Researcher: This site on ribosomal protein uL5 mixes exposed strands and glycine-containing loops with both acidic and basic side chains. How does a helical minibinder cover such a surface while satisfying its polar groups?

The target sequence is MSSESESGGDFHEMREPRIEKVVVHMGIGHGGRDLANAEDILGEITGQMPVRTKAKRTVGEFDIREGDPIGAKVTLRDEMAEEFLQTALPLAELATSQFDDTGNFSFGVEEHTEFPSQEYDPSIGIYGLDVTVNLVRPGYRVAKRDKASRSIPTKHRLNPADAVAFIESTYDVEVSE

The starting binder is DEERREEAEYYRMLYWIFRRKGLSDDEIFKLLLRLVKEDLPDDPELQEYIRKDLEDFIRRRRR

A model of the two together, with the target as the first chain:
Amino acid sequence: MSSESESGGDFHEMREPRIEKVVVHMGIGHGGRDLANAEDILGEITGQMPVRTKAKRTVGEFDIREGDPIGAKVTLRDEMAEEFLQTALPLAELATSQFDDTGNFSFGVEEHTEFPSQEYDPSIGIYGLDVTVNLVRPGYRVAKRDKASRSIPTKHRLNPADAVAFIESTYDVEVSE
Amino acid sequence: DEERREEAEYYRMLYWIFRRKGLSDDEIFKLLLRLVKEDLPDDPELQEYIRKDLEDFIRRRRR
Repeated sequence: MSSESESGGDFHEMREPRIEKVVVHMGIGHGGRDLANAEDILGEITGQMPVRTKAKRTVGEFDIREGDPIGAKVTLRDEMAEEFLQTALPLAELATSQFDDTGNFSFGVEEHTEFPSQEYDPSIGIYGLDVTVNLVRPGYRVAKRDKASRSIPTKHRLNPADAVAFIESTYDVEVSE
Repeated sequence: DEERREEAEYYRMLYWIFRRKGLSDDEIFKLLLRLVKEDLPDDPELQEYIRKDLEDFIRRRRR
């Protein structure tokens, strides 16, 4: 039986979701000029200096050794995360299946040149990137101590339907089935 | 929670790397599943979380 989808769109009660952070990650596979290019691209599209990701293990058949710098990532919060998403979410073809059971989701951008600030340069080439969006519903923390009267966190948690409604309304995008 | 999302992010980054090395999506999926099992042998729940994440991520890229 399909659930009633009507109750998920109203966030008037101070428990509306918000963006906790956005992680943008580019996988390159080696250091050198390509990784430096990736860092420059990330800095331009996010406004924040990235850090390098190192290989967790050797994959010898692909010339990757543990500890090698193989990618670049940036973690965005607050205004920078929201500004980035205004640009990035319209580039995504989002589906509800991309949202996990806590309402977090990810998507890929096939070519960095899809971002307005980026133009194709044959000497640099094309770089794909991964975007992970973490949402949170304020005040859902169990914690506190003898947190009395509150209901079980499960109903209080952000779920996929609420996350989809929030993203669609906040960023004026469509999430398909 | 944070840790499982960070692990999935790592393998999605590896997808882009193997894509740059010329592997097909099917080859990459098999390779990443092998690496996940080798990297996280004692955590089948995390393996399954990452497997589902990669399947959805890679499937979205198919025509």

Modeller: Each variant alters the binder and is compared with the running best, initially that starting design. The structures and the effects on binding are all computed, not measured.

Researcher: What happens with p.Glu9Thr and p.Glu38Tyr?

Modeller: The variant ranks lower. In helix 1, Thr9 trades packing on the target's Val23 and Thr132 for His25. In helix 2, Tyr38 cannot keep the salt bridge to target Arg57, and binder Arg34 loses its own to target Glu61. Neither change can be blamed alone.

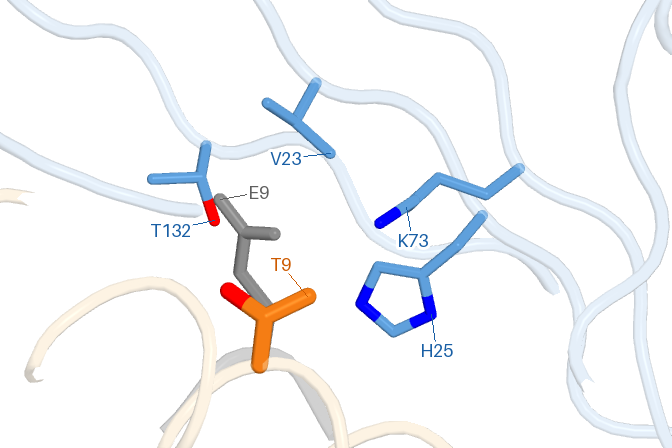
The p.Glu9Thr change, with the old side chain gray, the new one orange, and target Val23, His25, Lys73 and Thr132 blue. Dashes in these pictures mark polar contacts in a single prediction; only those that persist from model to model count as bonds in the text.

Researcher: And p.Leu31Lys with p.Arg60Phe?

Modeller: The rank is about the same. Lys31 still lies against target Phe62, as its long hydrocarbon stem allows, and adds a salt bridge to target Glu61. Phe60, in the binder's tail, keeps target Gln98 and adds Ala95. The extra contacts bring no clear benefit.

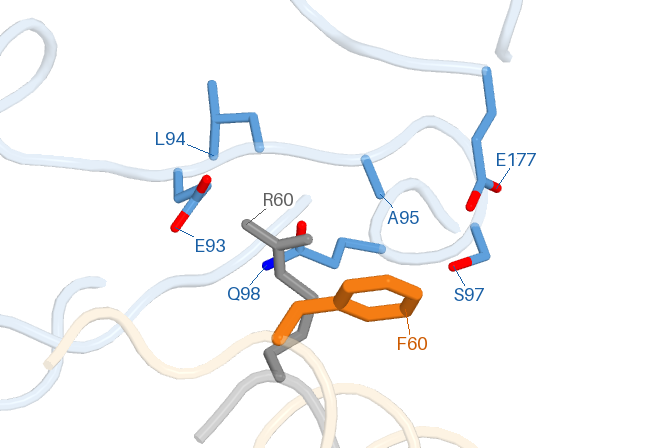
The p.Arg60Phe change beside target Glu93, Ala95 and Gln98.

Researcher: What about p.Lys21Tyr and p.Leu35Lys?

Modeller: Predicted binding is essentially unchanged. Tyr21 moves a hydrogen bond from the backbone of target Phe62 to that of Gly29, while Lys35 adds one to target Thr58's backbone. Both keep their packing, which may explain the tolerance.

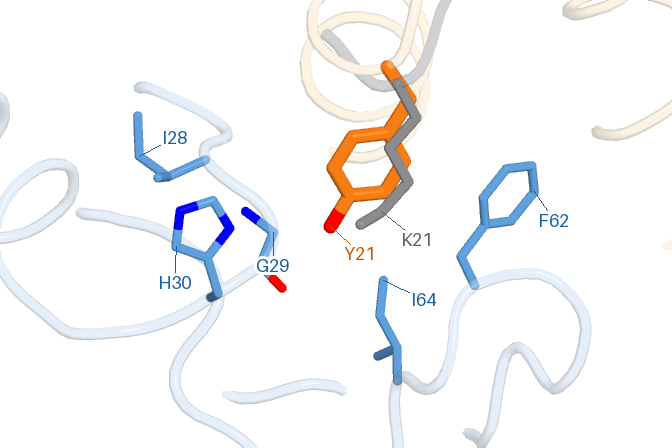
The p.Lys21Tyr change near target Gly29 and Phe62.

Researcher: How do p.Glu7Asp and p.Arg61Gln fare?

Modeller: This variant is predicted to bind more weakly. Asp7 preserves the salt bridge to target Lys56, but neutral Gln61 loses the one to target Glu110. Binder Arg20 also lets go of target Ile28, so the cost may extend beyond the tail.

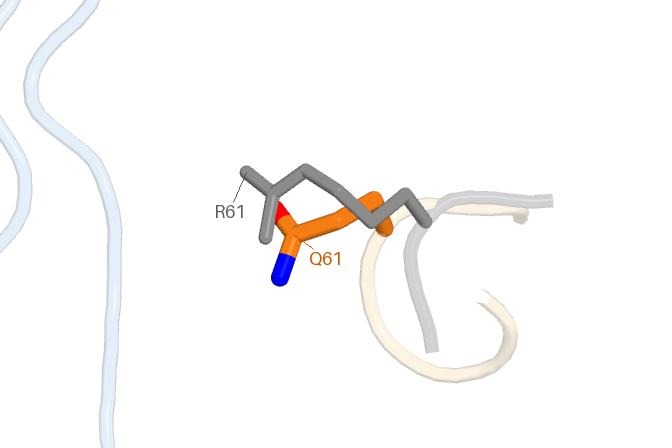
The p.Arg61Gln change, with the old binder laid onto the new pose and no target residue close enough to draw.

Researcher: Take p.Met13Gln with p.Phe18Ile.

Modeller: They leave the rank about level. Gln13 gives up the target's His25 and Gly27 but stays on Thr53 and Ile70, and its amide hydrogen bonds to Thr53, perhaps compensating. Ile18 replaces the ring against target Phe62.

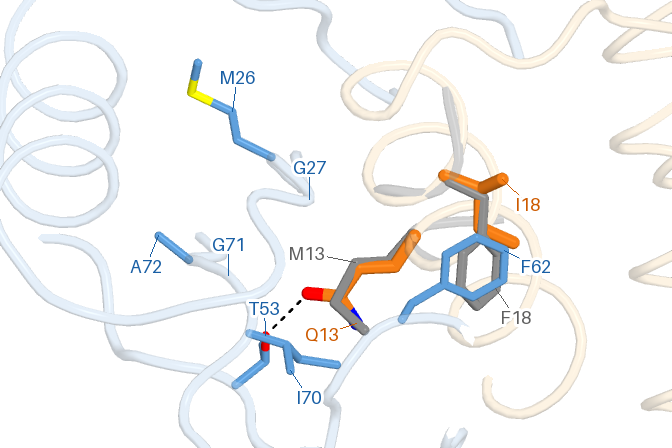
The p.Met13Gln and p.Phe18Ile changes among target Gly27, Thr53, Phe62 and Ile70.

Researcher: What of p.Glu9Met and p.Arg12Gln?

Modeller: Weaker binding is predicted. Met9 keeps the old packing and adds target His25. Gln12, however, exchanges a salt bridge to target Asp130 and a hydrogen bond to Thr132 for a bond to His25. The missing charge is a plausible cause.

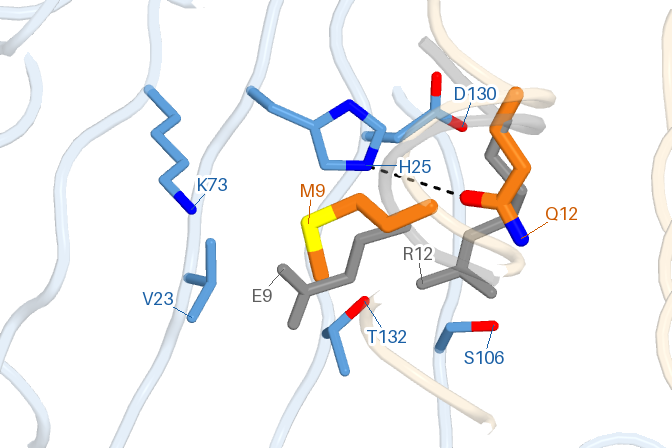
The p.Glu9Met and p.Arg12Gln changes near target His25, Asp130 and Thr132.

Researcher: Suppose p.Ile17Ser, p.Arg34His and p.Glu38Gln come together.

Modeller: That ranks far lower. Ile17 covers the target's Gly27, Ile28, Gly29 and Ile70, whereas small, polar Ser17 only hydrogen bonds to Gly29's backbone. His34 and Gln38 also lose the salt bridges to target Glu61 and Arg57.

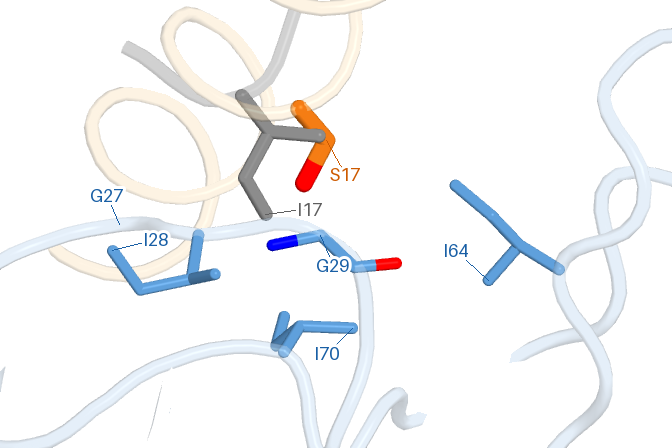
The p.Ile17Ser change beside target Gly27, Ile28, Gly29 and Ile70.

Researcher: And p.Glu38Gln with p.Asp53His?

Modeller: The rank hardly moves. Gln38 again loses target Arg57, while position 53 in helix 3 only grazes target Ser106 either way. That bridge seems dispensable, pointing to position 17 or 34 for the previous drop.

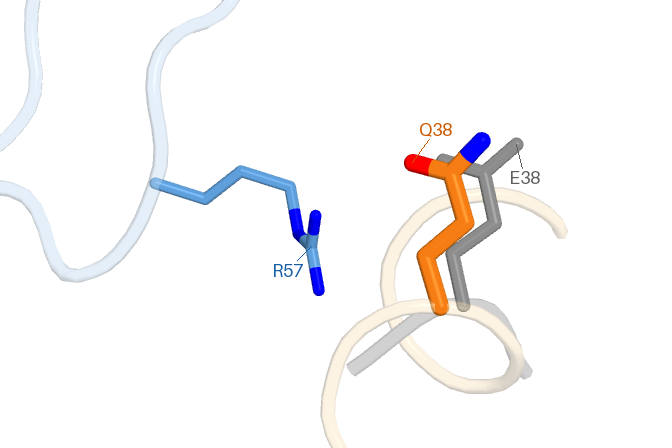
The p.Glu38Gln change beside target Arg57.

Researcher: How about p.Ile17Val and p.Asp56Asn?

Modeller: The variant is predicted to bind more tightly and becomes the running best. Val17 loses target Ile70 but still covers Gly27 through Gly29, where glycines let a compact side chain approach the backbone. Asn56 removes a charge while still just brushing target Ser97. Binder Lys21 gains target Ile64, though the contacts don't reveal which change helps.

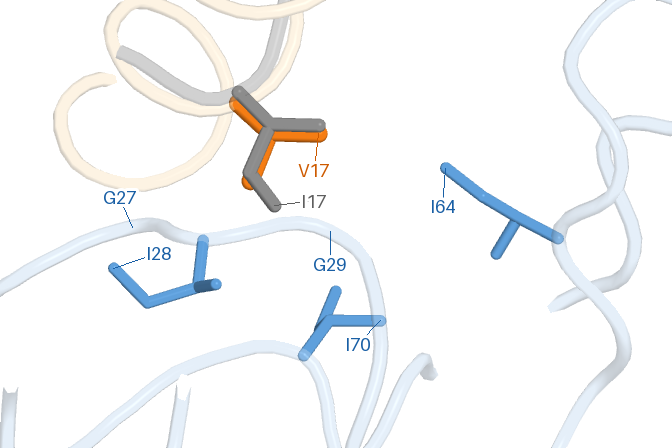
The p.Ile17Val change beside target Gly27, Ile28, Gly29 and Ile70.

Researcher: What do p.Arg60Tyr and p.Arg62Pro do?

Modeller: They rank alongside the running best and aren't kept. Tyr60 adds target Ala95 to the contact with Gln98, and Pro62 settles on target Gly108, where arginine has no stable partner. More tail packing isn't enough here.

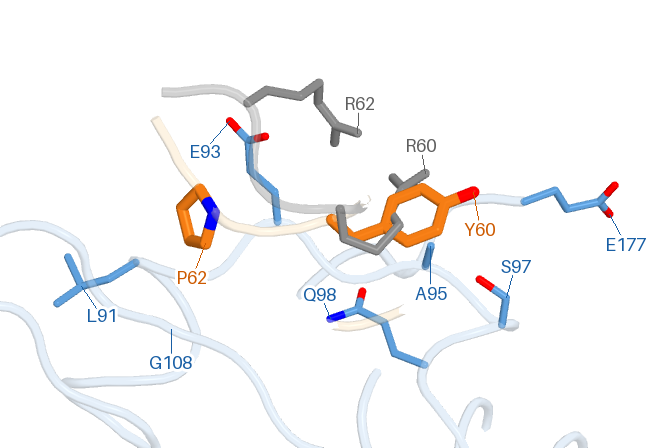
The p.Arg60Tyr and p.Arg62Pro changes near target Ala95, Gln98 and Gly108.

Researcher: And reversing charges with p.Glu2Arg and p.Glu6Lys?

Modeller: Predicted binding stays similar. Both positions lose salt bridges to target Lys21, but Glu2's unfavorable proximity to target Glu20 also disappears. These effects may offset each other, or simply be small at the helix's start.

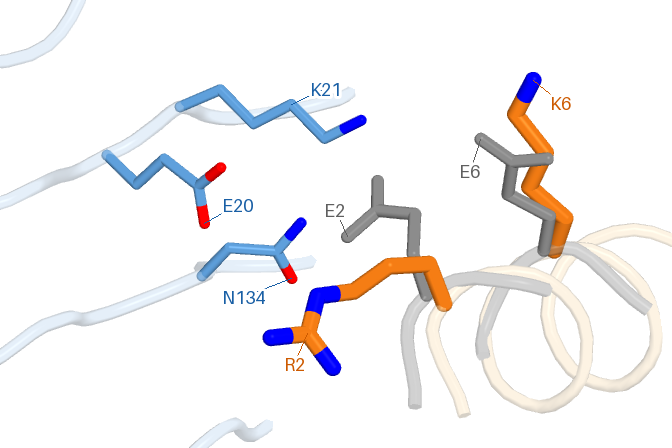
The p.Glu2Arg and p.Glu6Lys changes near target Glu20 and Lys21.

Researcher: Consider p.Glu9Leu, p.Val17Trp and p.Arg20Gly.

Modeller: Much weaker binding is predicted, and the pose shifts. Leu9 trades the target's Val23 and Lys73 for His25. Bulky Trp17 leaves target Gly27 and Ile28 for Ile64 and Ile70, suggesting a poor fit. Gly20 loses arginine's salt bridge to target Asp34 and its hold on Ile28 and Tyr127, and may loosen the helix.

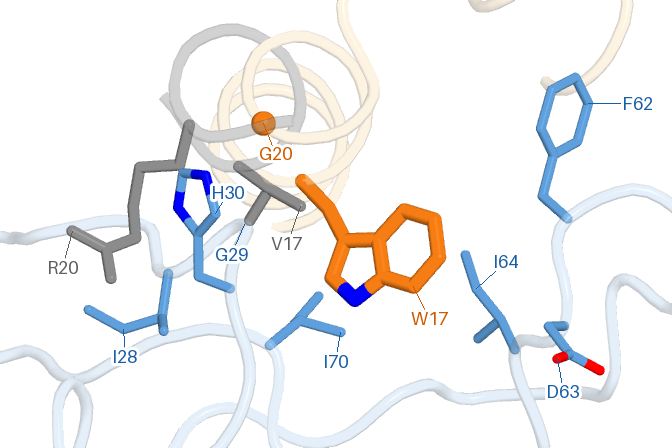
The p.Val17Trp and p.Arg20Gly changes near target Ile28, Gly29, Ile64 and Ile70.

Researcher: What follows from p.Arg5Gly and p.Arg12Gln?

Modeller: A lower rank. Gly5 no longer rests on target Asn104, and Gln12 loses the target's Ser106 and Asp130 along with the hydrogen bond to Thr132. Both variants with Gln12 fall, which implicates it without isolating it.

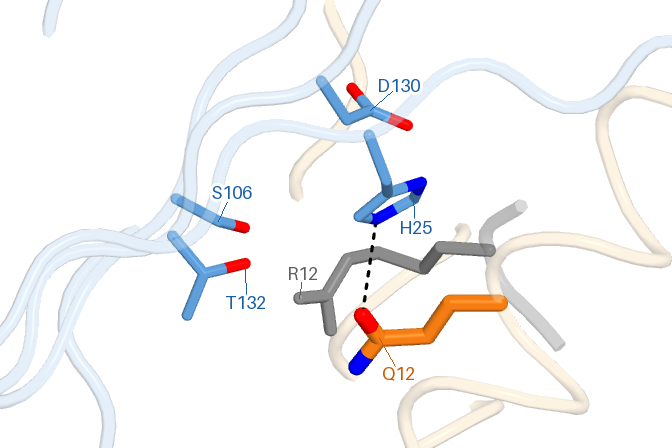
The p.Arg12Gln change near target Ser106, Asp130 and Thr132.

Researcher: How does p.Val17Thr with p.Lys21Trp compare?

Modeller: It is expected to bind more weakly. Both residues keep their packing and hydrogen bond to target Ile28's backbone; Trp21 also reaches the target's Gly29 and His30 but loses the bond to Phe62. Burying a hydroxyl or crowding the loop could be costly, but the contacts don't settle it.

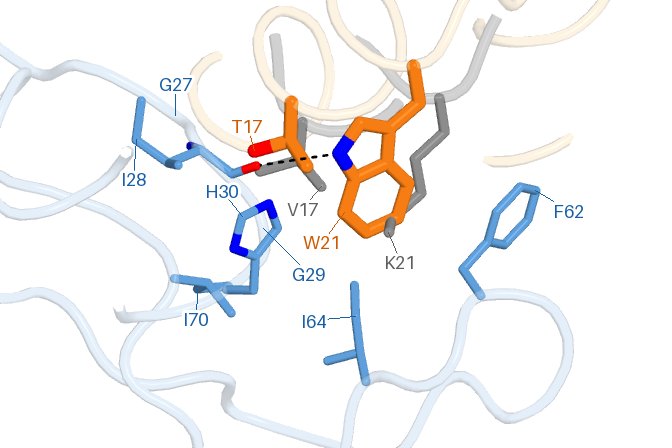
The p.Val17Thr and p.Lys21Trp changes near target Ile28, Gly29, His30 and Phe62.

Researcher: And p.Asp53Ser with p.Arg62Pro?

Modeller: This ranks higher, and both changes enter the running best. Position 53 has no lasting target contact before or after, and Pro62 merely skims target Glu93. Binder Trp16 gains target Val109, but direct contacts hardly explain the improvement.

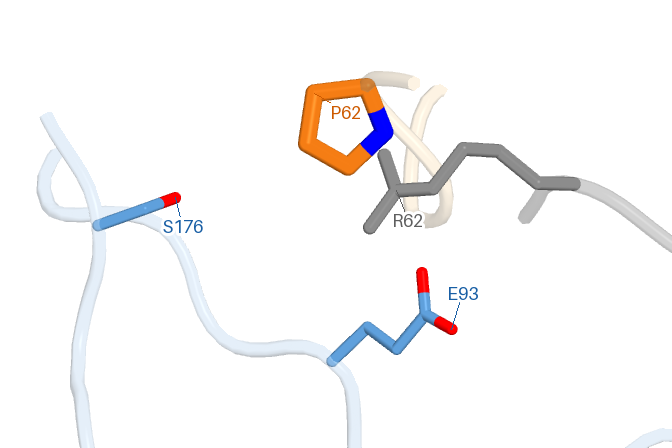
The p.Arg62Pro change near target Glu93 and Ser176, with the old binder laid onto the new pose.

Researcher: What about p.Arg20His and p.Arg34Asn?

Modeller: The rank falls. His20 keeps target Tyr127 but loses Ile28 and the salt bridge to Asp34, while Asn34 loses target Glu61. Shorter, largely neutral side chains apparently cannot replace both arginines.

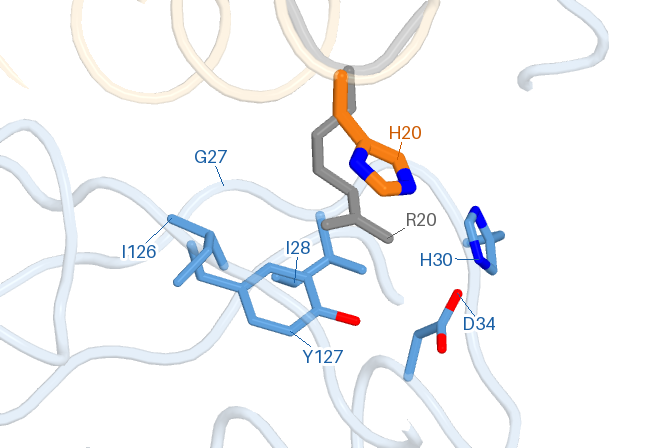
The p.Arg20His change near target Ile28, Asp34 and Tyr127.

Researcher: And p.Glu9Ala, p.Lys21Ala and p.Arg60Tyr?

Modeller: Tighter binding is predicted, making this the running best. Ala9 gives up target Val23 but removes a negative charge near target Asp130. Ala21 retains packing on target Phe62, without the hydrogen bond or Ile64. Tyr60 lies on the target's Glu93, Ala95 and Gln98, where arginine makes little contact. Charge relief may help, yet other neutral residues at 9 appear in lower-ranked variants, and Tyr60 appears earlier without a gain, so the credit stays with the combination.

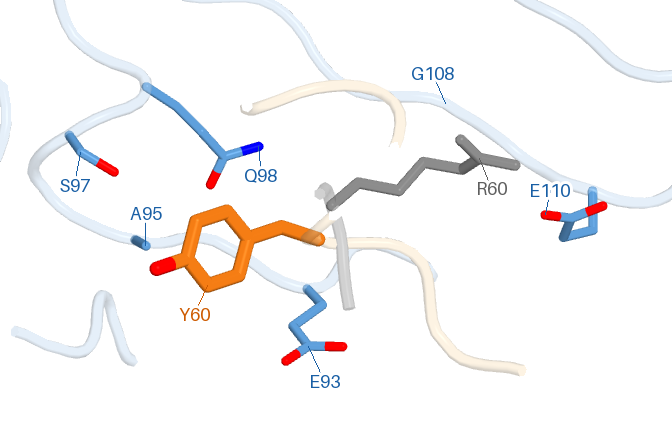
The p.Arg60Tyr change beside target Glu93, Ala95 and Gln98.

Researcher: Which design is best overall?

Modeller: That one, which ranks far above the start and has a confidently predicted interface. It carries p.Glu9Ala, p.Ile17Val, p.Lys21Ala, p.Asp53Ser, p.Asp56Asn, p.Arg60Tyr and p.Arg62Pro.

Its sequence is DEERREEAAYYRMLYWVFRRAGLSDDEIFKLLLRLVKEDLPDDPELQEYIRKSLENFIRYRPR

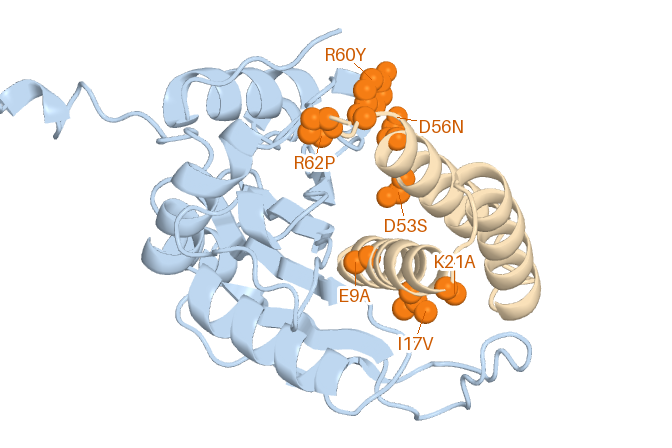
The final complex, with the target pale blue, the binder pale orange, and side chains that differ from the start as orange spheres.

Researcher: So what does this target want from a binder?

Modeller: The predictions favor a first helix with a compact nonpolar residue at 17, against target Gly27 through Gly29. Beside it, binder Tyr10, Met13 and Trp16 cover the strands, though 13 tolerates glutamine and the other two are untested. Binder Phe18, Leu23 and Leu31 surround target Phe62.

They also favor arginines at 12, 20, 34 and probably 61, facing the target's Asp130, Asp34, Glu61 and Glu110. Alanines at 9 and 21 suit the best combination, as do Asn56 and Tyr60 around target Gln98, while the salt bridges from 2, 6 and 38 look expendable. Since changes come in groups, these are inferences, but the predictions argue against removing those arginines or putting a polar or bulky side chain at 17.